# Nanobody mutations at a helix and neighbouring loops of RelE

The starting design was a 122-residue nanobody modelled against the bacterial addiction module toxin RelE, sitting mainly on its CDR2 across a target helix and nearby loops. All structures and binding effects here were computed, and none was measured.

RelE sequence: MRPKGKPVDWIGSSREDLKFFPDEVQQAFGFGLCRVQLGELPPSAKPLKGNLGGVYELRERYEGNAYRVVYIAKLKEKIYVLHCFQKKSKSGIAVPPKEMDLIVQRLKLAIVDSKGATP

Starting nanobody: QVQLQESGGGLVQAGGSLRLSCAVSGSSFRIKSPDWYRQAPGKQRELVASLFNPNITIYADSVKGRFTITRDNAKNTVYLQMNSLKPEDTAVYYCHANFSPRGNYGDEYHYWGQGTQVTVSS

Modelled complex:
């Protein structure tokens, strides 16, 4: 074997947060992230609103609950998972402001990490 | 062929200001993610500022509040306004920019300028 796609870097608690999701949800996101690592845009991936340029969310529903994995794949060497969360609020499809603030904070960390090596 | 040329460096007293310019020529392409880097003697090149997209601007902690990256698309020019300069800001400053021939992420070419010296005396 051939490895394959870009490695994933999990920013902050994002990996741990995903592990709190139901097993079926974890599996679905795992398959989606695997496709992202191979350079694909999974059918369930949508651009994240807020004009963040290249940030996408994977969406899953399970037993009436909505789950999200937010990532960026366009940076030089890695896929960065920025945030994983369940939508529990009264907001529709929009990302709640608290989650969006964390996504932006972690996006800045990912960008800095991707630019740390001499080009 | 895209070329980047920095200007505006020089010698300045601590507390002073300089404005660096990076002229972009050789193509009508739209720059994505212009950056400024610097390299002090004996140190690795470090990111100083990045204008990643309209909503995301990144600064090194050591320059936050003192430096501002901007761009003028009509002139194909990127700027770094440096205020309240300190001796530790002494370095060669490099402009870096991306170009995507299709406007897509992932198909980017990286271009570097030749560098401009900034020297801050105490």
């Amino acid at each position: 074997m051939r490895p394959k796609g870009k490695p994933v870097d999990w920013i902050g608690s994002s990996r741990e947060d995903l592990k709190f999701f139901p097993d079926e949800v974890q599996q679905a996101f795992g398959f989606g992230l695997c496709r992202v690592q191979l350079g694909e845009l999974p059918p369930s991936a949508k651009p994240l609103k807020g004009n963040l340029g290249g940030v996408y969310e994977l969406r899953e529903r399970y037993e009436g609950n909505a789950y999200r994995v937010v990532y960026i794949a366009k940076l030089k060497e890695k896929i960065y998972v920025l945030h994983c969360f369940q939508k529990k609020s009264k907001s529709g499809i929009a990302v709640p402001p608290k989650e969006m603030d964390l996504i932006v904070q972690r996006l800045k960390l990912a960008i800095v990490d991707s630019k740390g090596a001499t080009p | 062929q895209v070329q980047l040329q920095e200007s505006g460096g020089g010698l300045v007293q601590a507390g002073g200001s300089l404005r660096l310019s990076c002229a972009v020529s050789g193509s009508s392409f739209r720059i994505k993610s212009p950056d400024w880097y610097r390299q002090a003697p004996g140190k690795q090149r470090e990111l100083v500022a990045s204008l990643f997209n309209p909503n995301i601007t990144i600064y090194a902690d050591s320059v936050k509040g003192r430096f501002t990256i901007t761009r003028d698309n009509a002139k194909n020019t990127v700027y770094l306004q440096m205020n309240s300069l300190k001796p530790e800001d002494t370095a060669v400053y490099y402009c870096h920019a991306n170009f995507s021939p299709r406007g897509n992420y992932g198909d980017e070419y990286h271009y570097w300028g030749q560098g401009t010296q900034v020297t801050v005396s105490s």

Numbering runs sequentially along each chain rather than following an antibody scheme. The nanobody's Phe52, Ile56 and Ile58 supplied hydrophobic packing, while its Asn53 and Asn55 hydrogen-bonded to the backbone of a RelE loop. Its Asp35, Leu47 and Ser50 gathered around RelE's Lys115, and its Trp112 lay against RelE's Pro119.

Each mutant was compared with the parent sequence, meaning the best design up to that point. Mutations always refer to the nanobody.

## The hydrophobic patch and the helix face

The first mutant, F52Q, replaced an aromatic ring that packed against RelE's Ile72, Lys74, Leu75 and Ile111. Predicted affinity fell, and no reliable binding pose emerged. A polar amide was probably a poor partner for this largely aliphatic patch.

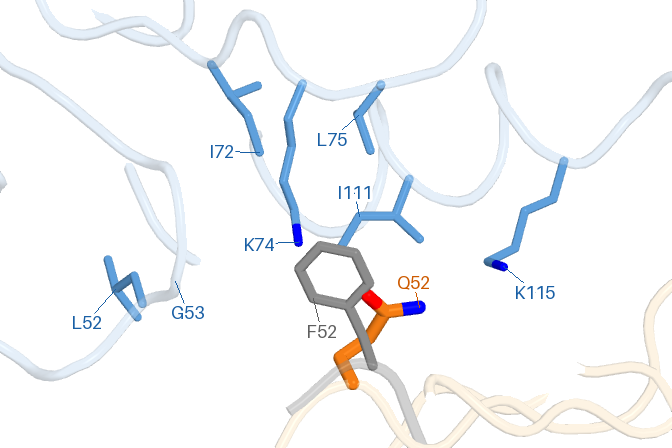
F52Q superimposed on the parent pose near RelE's Ile72, Lys74, Leu75 and Ile111, with the old side chain gray, the new one orange and target residues blue. Only one of the repeated predictions is pictured each time, with dashes for its possible hydrogen bonds; only those that persist from model to model count as bonds in the text.

F52I put a branched hydrophobic side chain in place of the same ring. It was predicted to be harmful, again leaving the nanobody's placement uncertain. Hydrophobicity alone was apparently not enough, and the reach and flat face of phenylalanine may have mattered too.

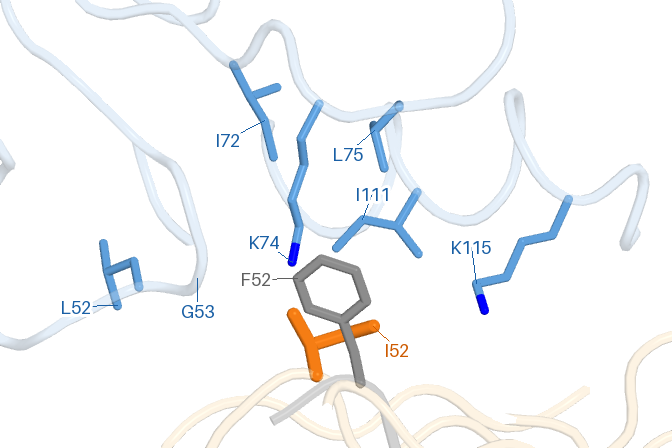
F52I with RelE's Ile72, Lys74, Leu75 and Ile111.

The next mutant combined D35E and I58G. Asp35 had formed a salt bridge with RelE's Lys115, and Ile58 had rested on the target helix at Lys108 and Ile111. The result was a predicted loss, without a dependable model of the complex. Glutamate could have misplaced the charge, while glycine removed a packing side chain and may have loosened the backbone. Either could have been responsible.

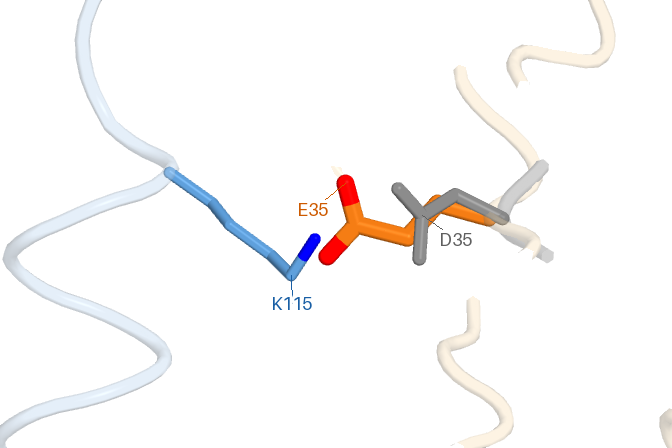
D35E superimposed on the parent pose beside RelE's Lys115.

I58V trimmed one carbon from the side chain lying on RelE's Lys108 and Ile111. This was predicted to be helpful, and the mutant became the parent sequence. Val58 touched the same residues, so the contacts did not explain the gain, though a smaller branched group may have fitted the helix more comfortably.

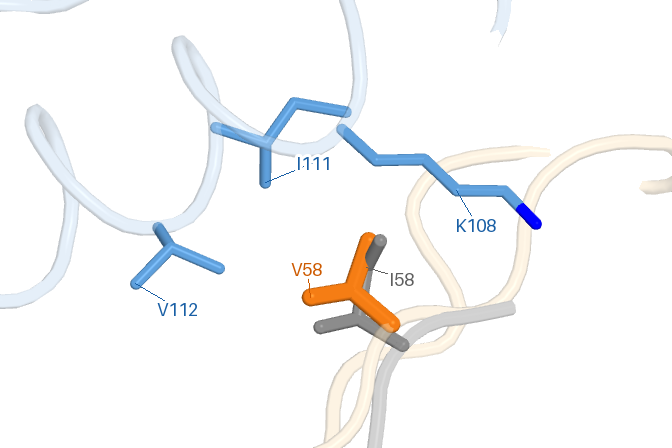
I58V against RelE's Lys108, Ile111 and Val112.

## CDR2 and the surroundings of Lys115

N53S and I56V were made together. In the parent, Asn53 hydrogen-bonded to the backbone of RelE's Leu52, and Ile56 packed on that leucine and on Leu107. Predicted affinity rose, and both mutations were carried forward.

Ser53 bonded to the target backbone at both Asn51 and Leu52 and also packed on Leu52, while Val56 kept isoleucine's partners. Nearby, the nanobody's Phe52 gained contact with RelE's Gly53 and Ile72, and its Pro54 met RelE's Asn51, although its Asn55 lost a backbone hydrogen bond to that residue. Shorter side chains may have let the loops settle closer, but neither mutation could be credited alone.

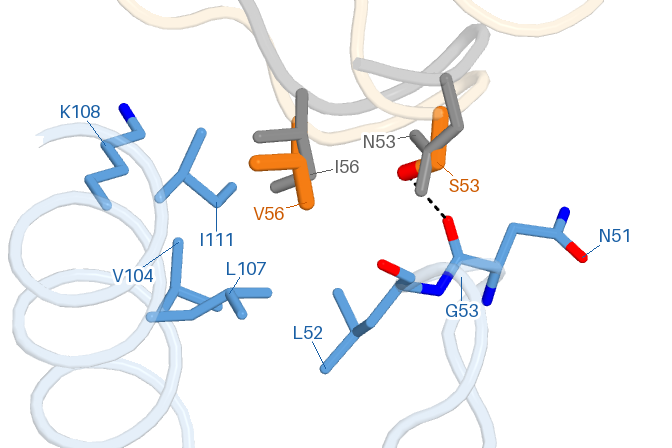
N53S and I56V among RelE's Asn51, Leu52, Gly53, Leu107 and Lys108.

V56W and V58Y brought aromatic rings to the sites touching RelE's Leu52 and Leu107, and Lys108 and Ile111, respectively. A large predicted loss followed, and the model could not place the nanobody with confidence. One or both rings were probably too bulky for the space.

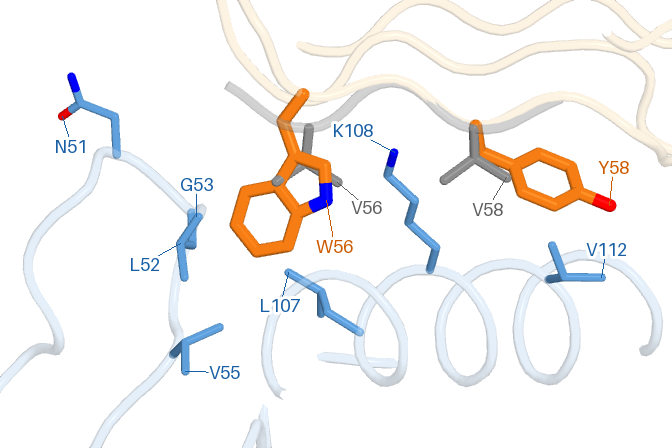
V56W and V58Y superimposed on the parent pose near RelE's Leu52, Leu107 and Lys108.

Another mutant paired D35N, at the salt bridge to RelE's Lys115, with S53F, at the serine bonded to the backbone of RelE's Asn51 and Leu52. Predicted affinity fell sharply, with no trustworthy pose. Asparagine lacked the charge, and phenylalanine traded a small hydroxyl for a large ring, so there were plausible causes at both sites.

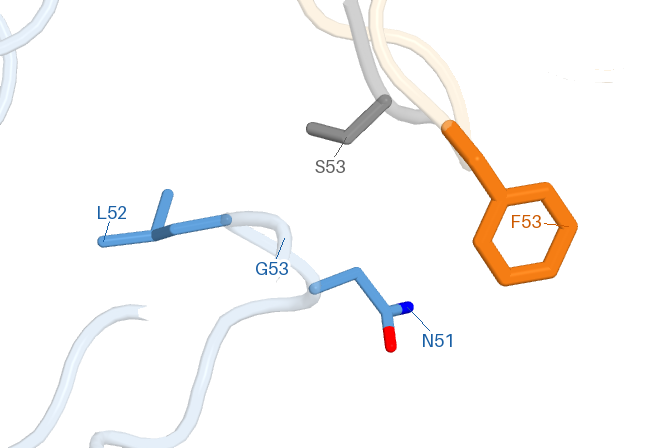
S53F superimposed on the parent pose beside RelE's Asn51, Leu52 and Gly53.

V58F changed only the valine resting on RelE's Lys108 and Ile111. It was predicted to be very harmful and gave no convincing complex. A ring at this position was thus enough for a large loss, most likely because the helix left it too little room.

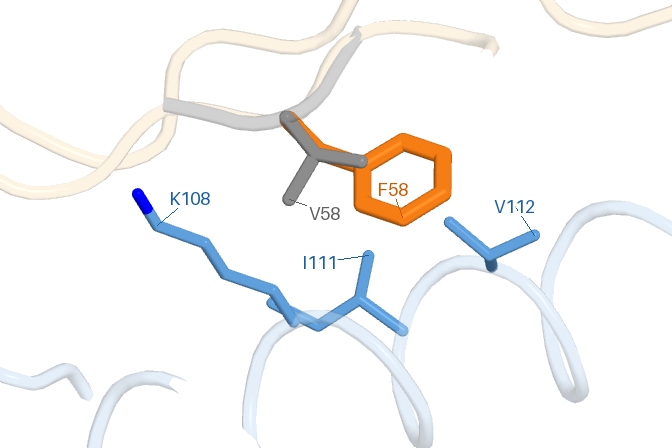
V58F superimposed on the parent pose against RelE's Lys108, Ile111 and Val112.

T57V and V58L altered that same helix contact along with the neighbouring Thr57, which only grazed RelE's Lys108. The pair produced a large predicted loss and an unresolved binding mode. Since isoleucine and valine had both been accommodated at 58, branching next to the backbone, which leucine lacks, may have mattered. A contribution from T57V could not be excluded.

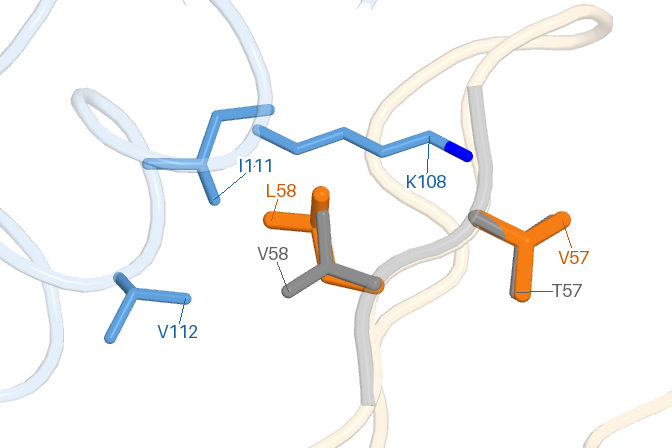
T57V and V58L superimposed on the parent pose near RelE's Lys108, Ile111 and Val112.

S50Q lengthened a small residue that packed on RelE's Lys115. Predicted affinity dropped steeply, and no pose was well supported. With the nanobody's Asp35 and Leu47 also around that lysine, glutamine may have overcrowded the site.

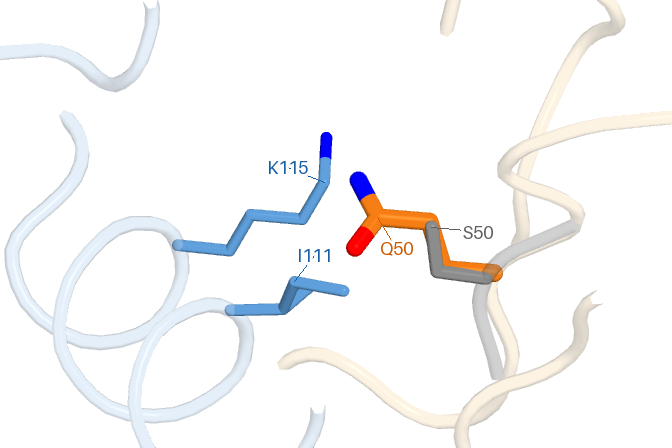
S50Q superimposed on the parent pose beside RelE's Ile111 and Lys115.

D35K reversed the charge facing RelE's Lys115, and the accompanying V56I restored the original residue against RelE's Leu52 and Leu107. Together they were predicted to be strongly harmful, with the docking left in doubt. Repulsion between the lysines seemed the likelier cause, because earlier designs had accommodated Ile56, but neither mutation was tested alone.

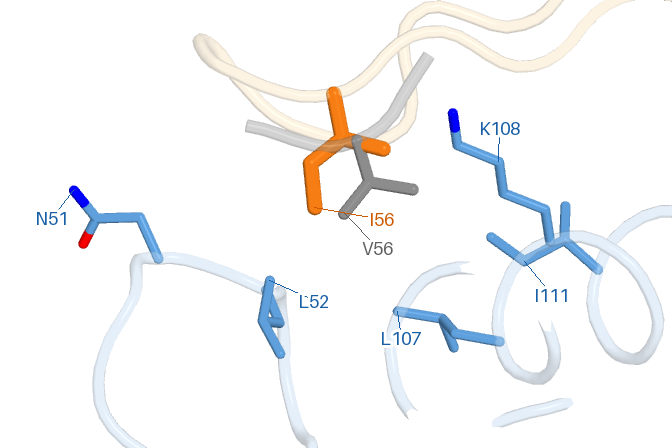
V56I superimposed on the parent pose near RelE's Leu52, Leu107 and Lys108.

## The rim of the interface and CDR3

N55S was combined with G106F in CDR3. By then Asn55 hydrogen-bonded to the backbone of RelE's Gly50 and packed on Asn51, whereas Gly106 had no stable target contact. The outcome was a predicted loss. Ser55 nevertheless kept those interactions and added a main-chain hydrogen bond with Asn51, and Phe106 reached RelE's Gly39. These contacts did not account for the result, though losing a flexible glycine might have strained CDR3.

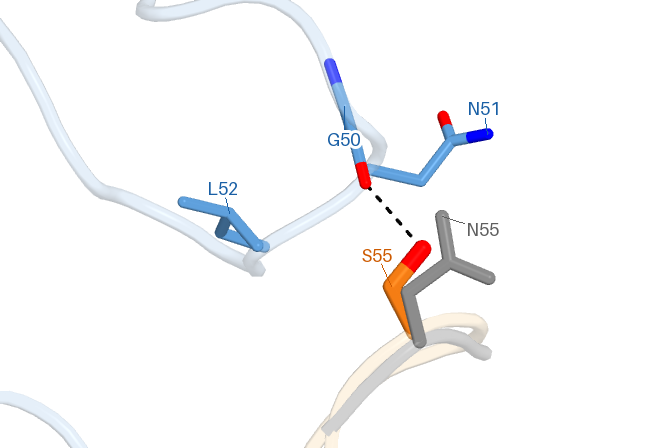
N55S beside RelE's Gly50, Asn51 and Leu52.

S33E and N55V came next, changing a CDR1 serine with no persistent target contact and the asparagine beside RelE's Gly50 and Asn51. They gave a predicted gain and were kept in the parent sequence. Glu33 formed a salt bridge with RelE's Lys74, while Val55 gave up the Gly50 hydrogen bond and packed on RelE's Asn51 and Leu52. The charge pair, the added nonpolar contact or both could have helped.

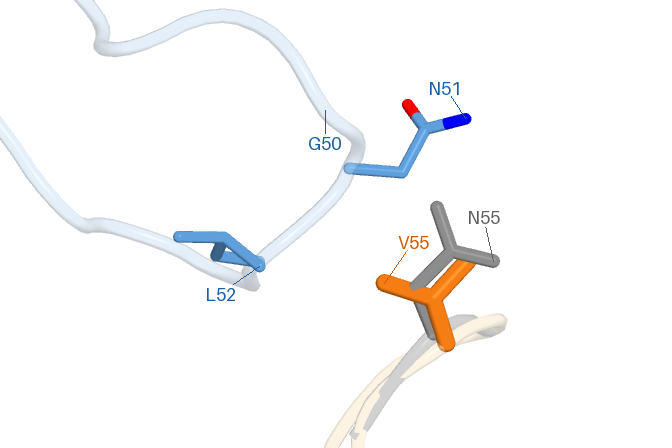
N55V with RelE's Gly50, Asn51 and Leu52.

G103S added a side chain at a CDR3 position that did not consistently touch RelE. It was predicted to be harmless but brought no clear benefit, so it was not retained. Ser103 stayed off the target too, which probably explained the indifference, although the nanobody's Tyr105 picked up a contact with RelE's Gly39.

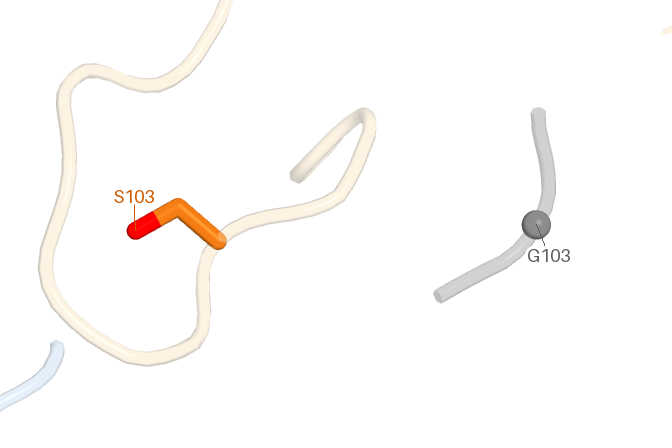
G103S, with no target residue close enough to be drawn.

T57I and D107E changed the threonine that brushed RelE's Lys108 and a CDR3 aspartate with no lasting target contact. Predicted affinity was essentially unchanged, and the parent sequence stayed. Ile57 still only skimmed Lys108 and Glu107 remained unengaged, while the nanobody's Val55 lost its packing on RelE's Leu52. Both mutated sites were probably too peripheral to matter much.

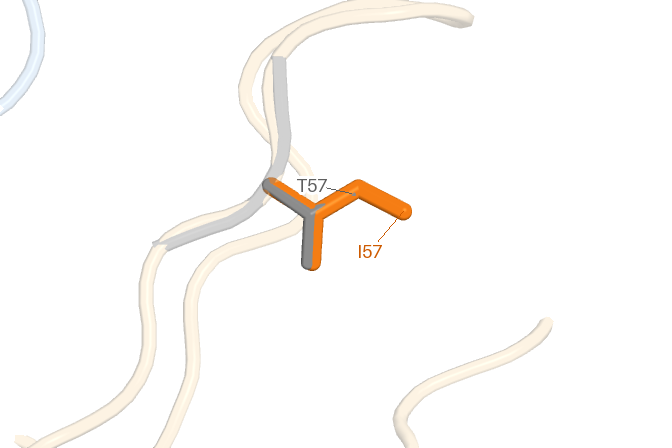
T57I, with no target residue near enough to be shown.

## The whole interface and what RelE wants

The best design carried S33E, N53S, N55V, I56V and I58V. It showed a large predicted gain over the start, although its modelled interface was only moderately confident.

Final nanobody: QVQLQESGGGLVQAGGSLRLSCAVSGSSFRIKEPDWYRQAPGKQRELVASLFSPVVTVYADSVKGRFTITRDNAKNTVYLQMNSLKPEDTAVYYCHANFSPRGNYGDEYHYWGQGTQVTVSS

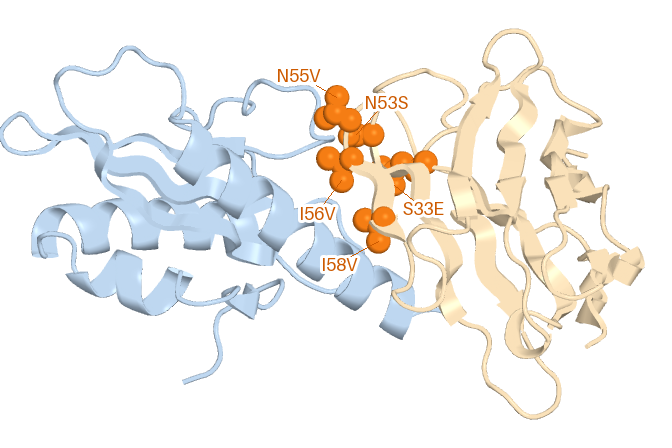
The final complex, with RelE pale blue, the nanobody pale orange and side chains that differ from the start as orange spheres.

The predictions favored a compact CDR2 built around one aromatic residue, Phe52, on RelE's Ile72, Leu75 and Ile111. Small branched side chains suited its surroundings: Val58 on the target helix at Lys108 and Ile111, and Val56 between RelE's Leu52 and Leu107. Against the target's Asn51 and Leu52, the preferred design used Ser53 for backbone hydrogen bonds and Val55 for packing. Support for positions 53, 55 and 56 came only from paired mutations.

The models also favored acidic partners for two RelE lysines, Asp35 for Lys115 and Glu33 for Lys74, though neither was varied alone. Lys115 was further held by a small Ser50, by Leu47 and by a hydrogen bond from Tyr37 to its backbone, while Trp112 lay on RelE's Pro119.

The changes the predictions argued against most directly were replacing Phe52 with glutamine or isoleucine, lengthening Ser50 and putting a ring at 58. More tentatively, they discouraged rings at 53 or 56, leucine at 58 and any departure from Asp35. The CDR3 mutations tried offered no predicted advantage, even when they came with new contacts.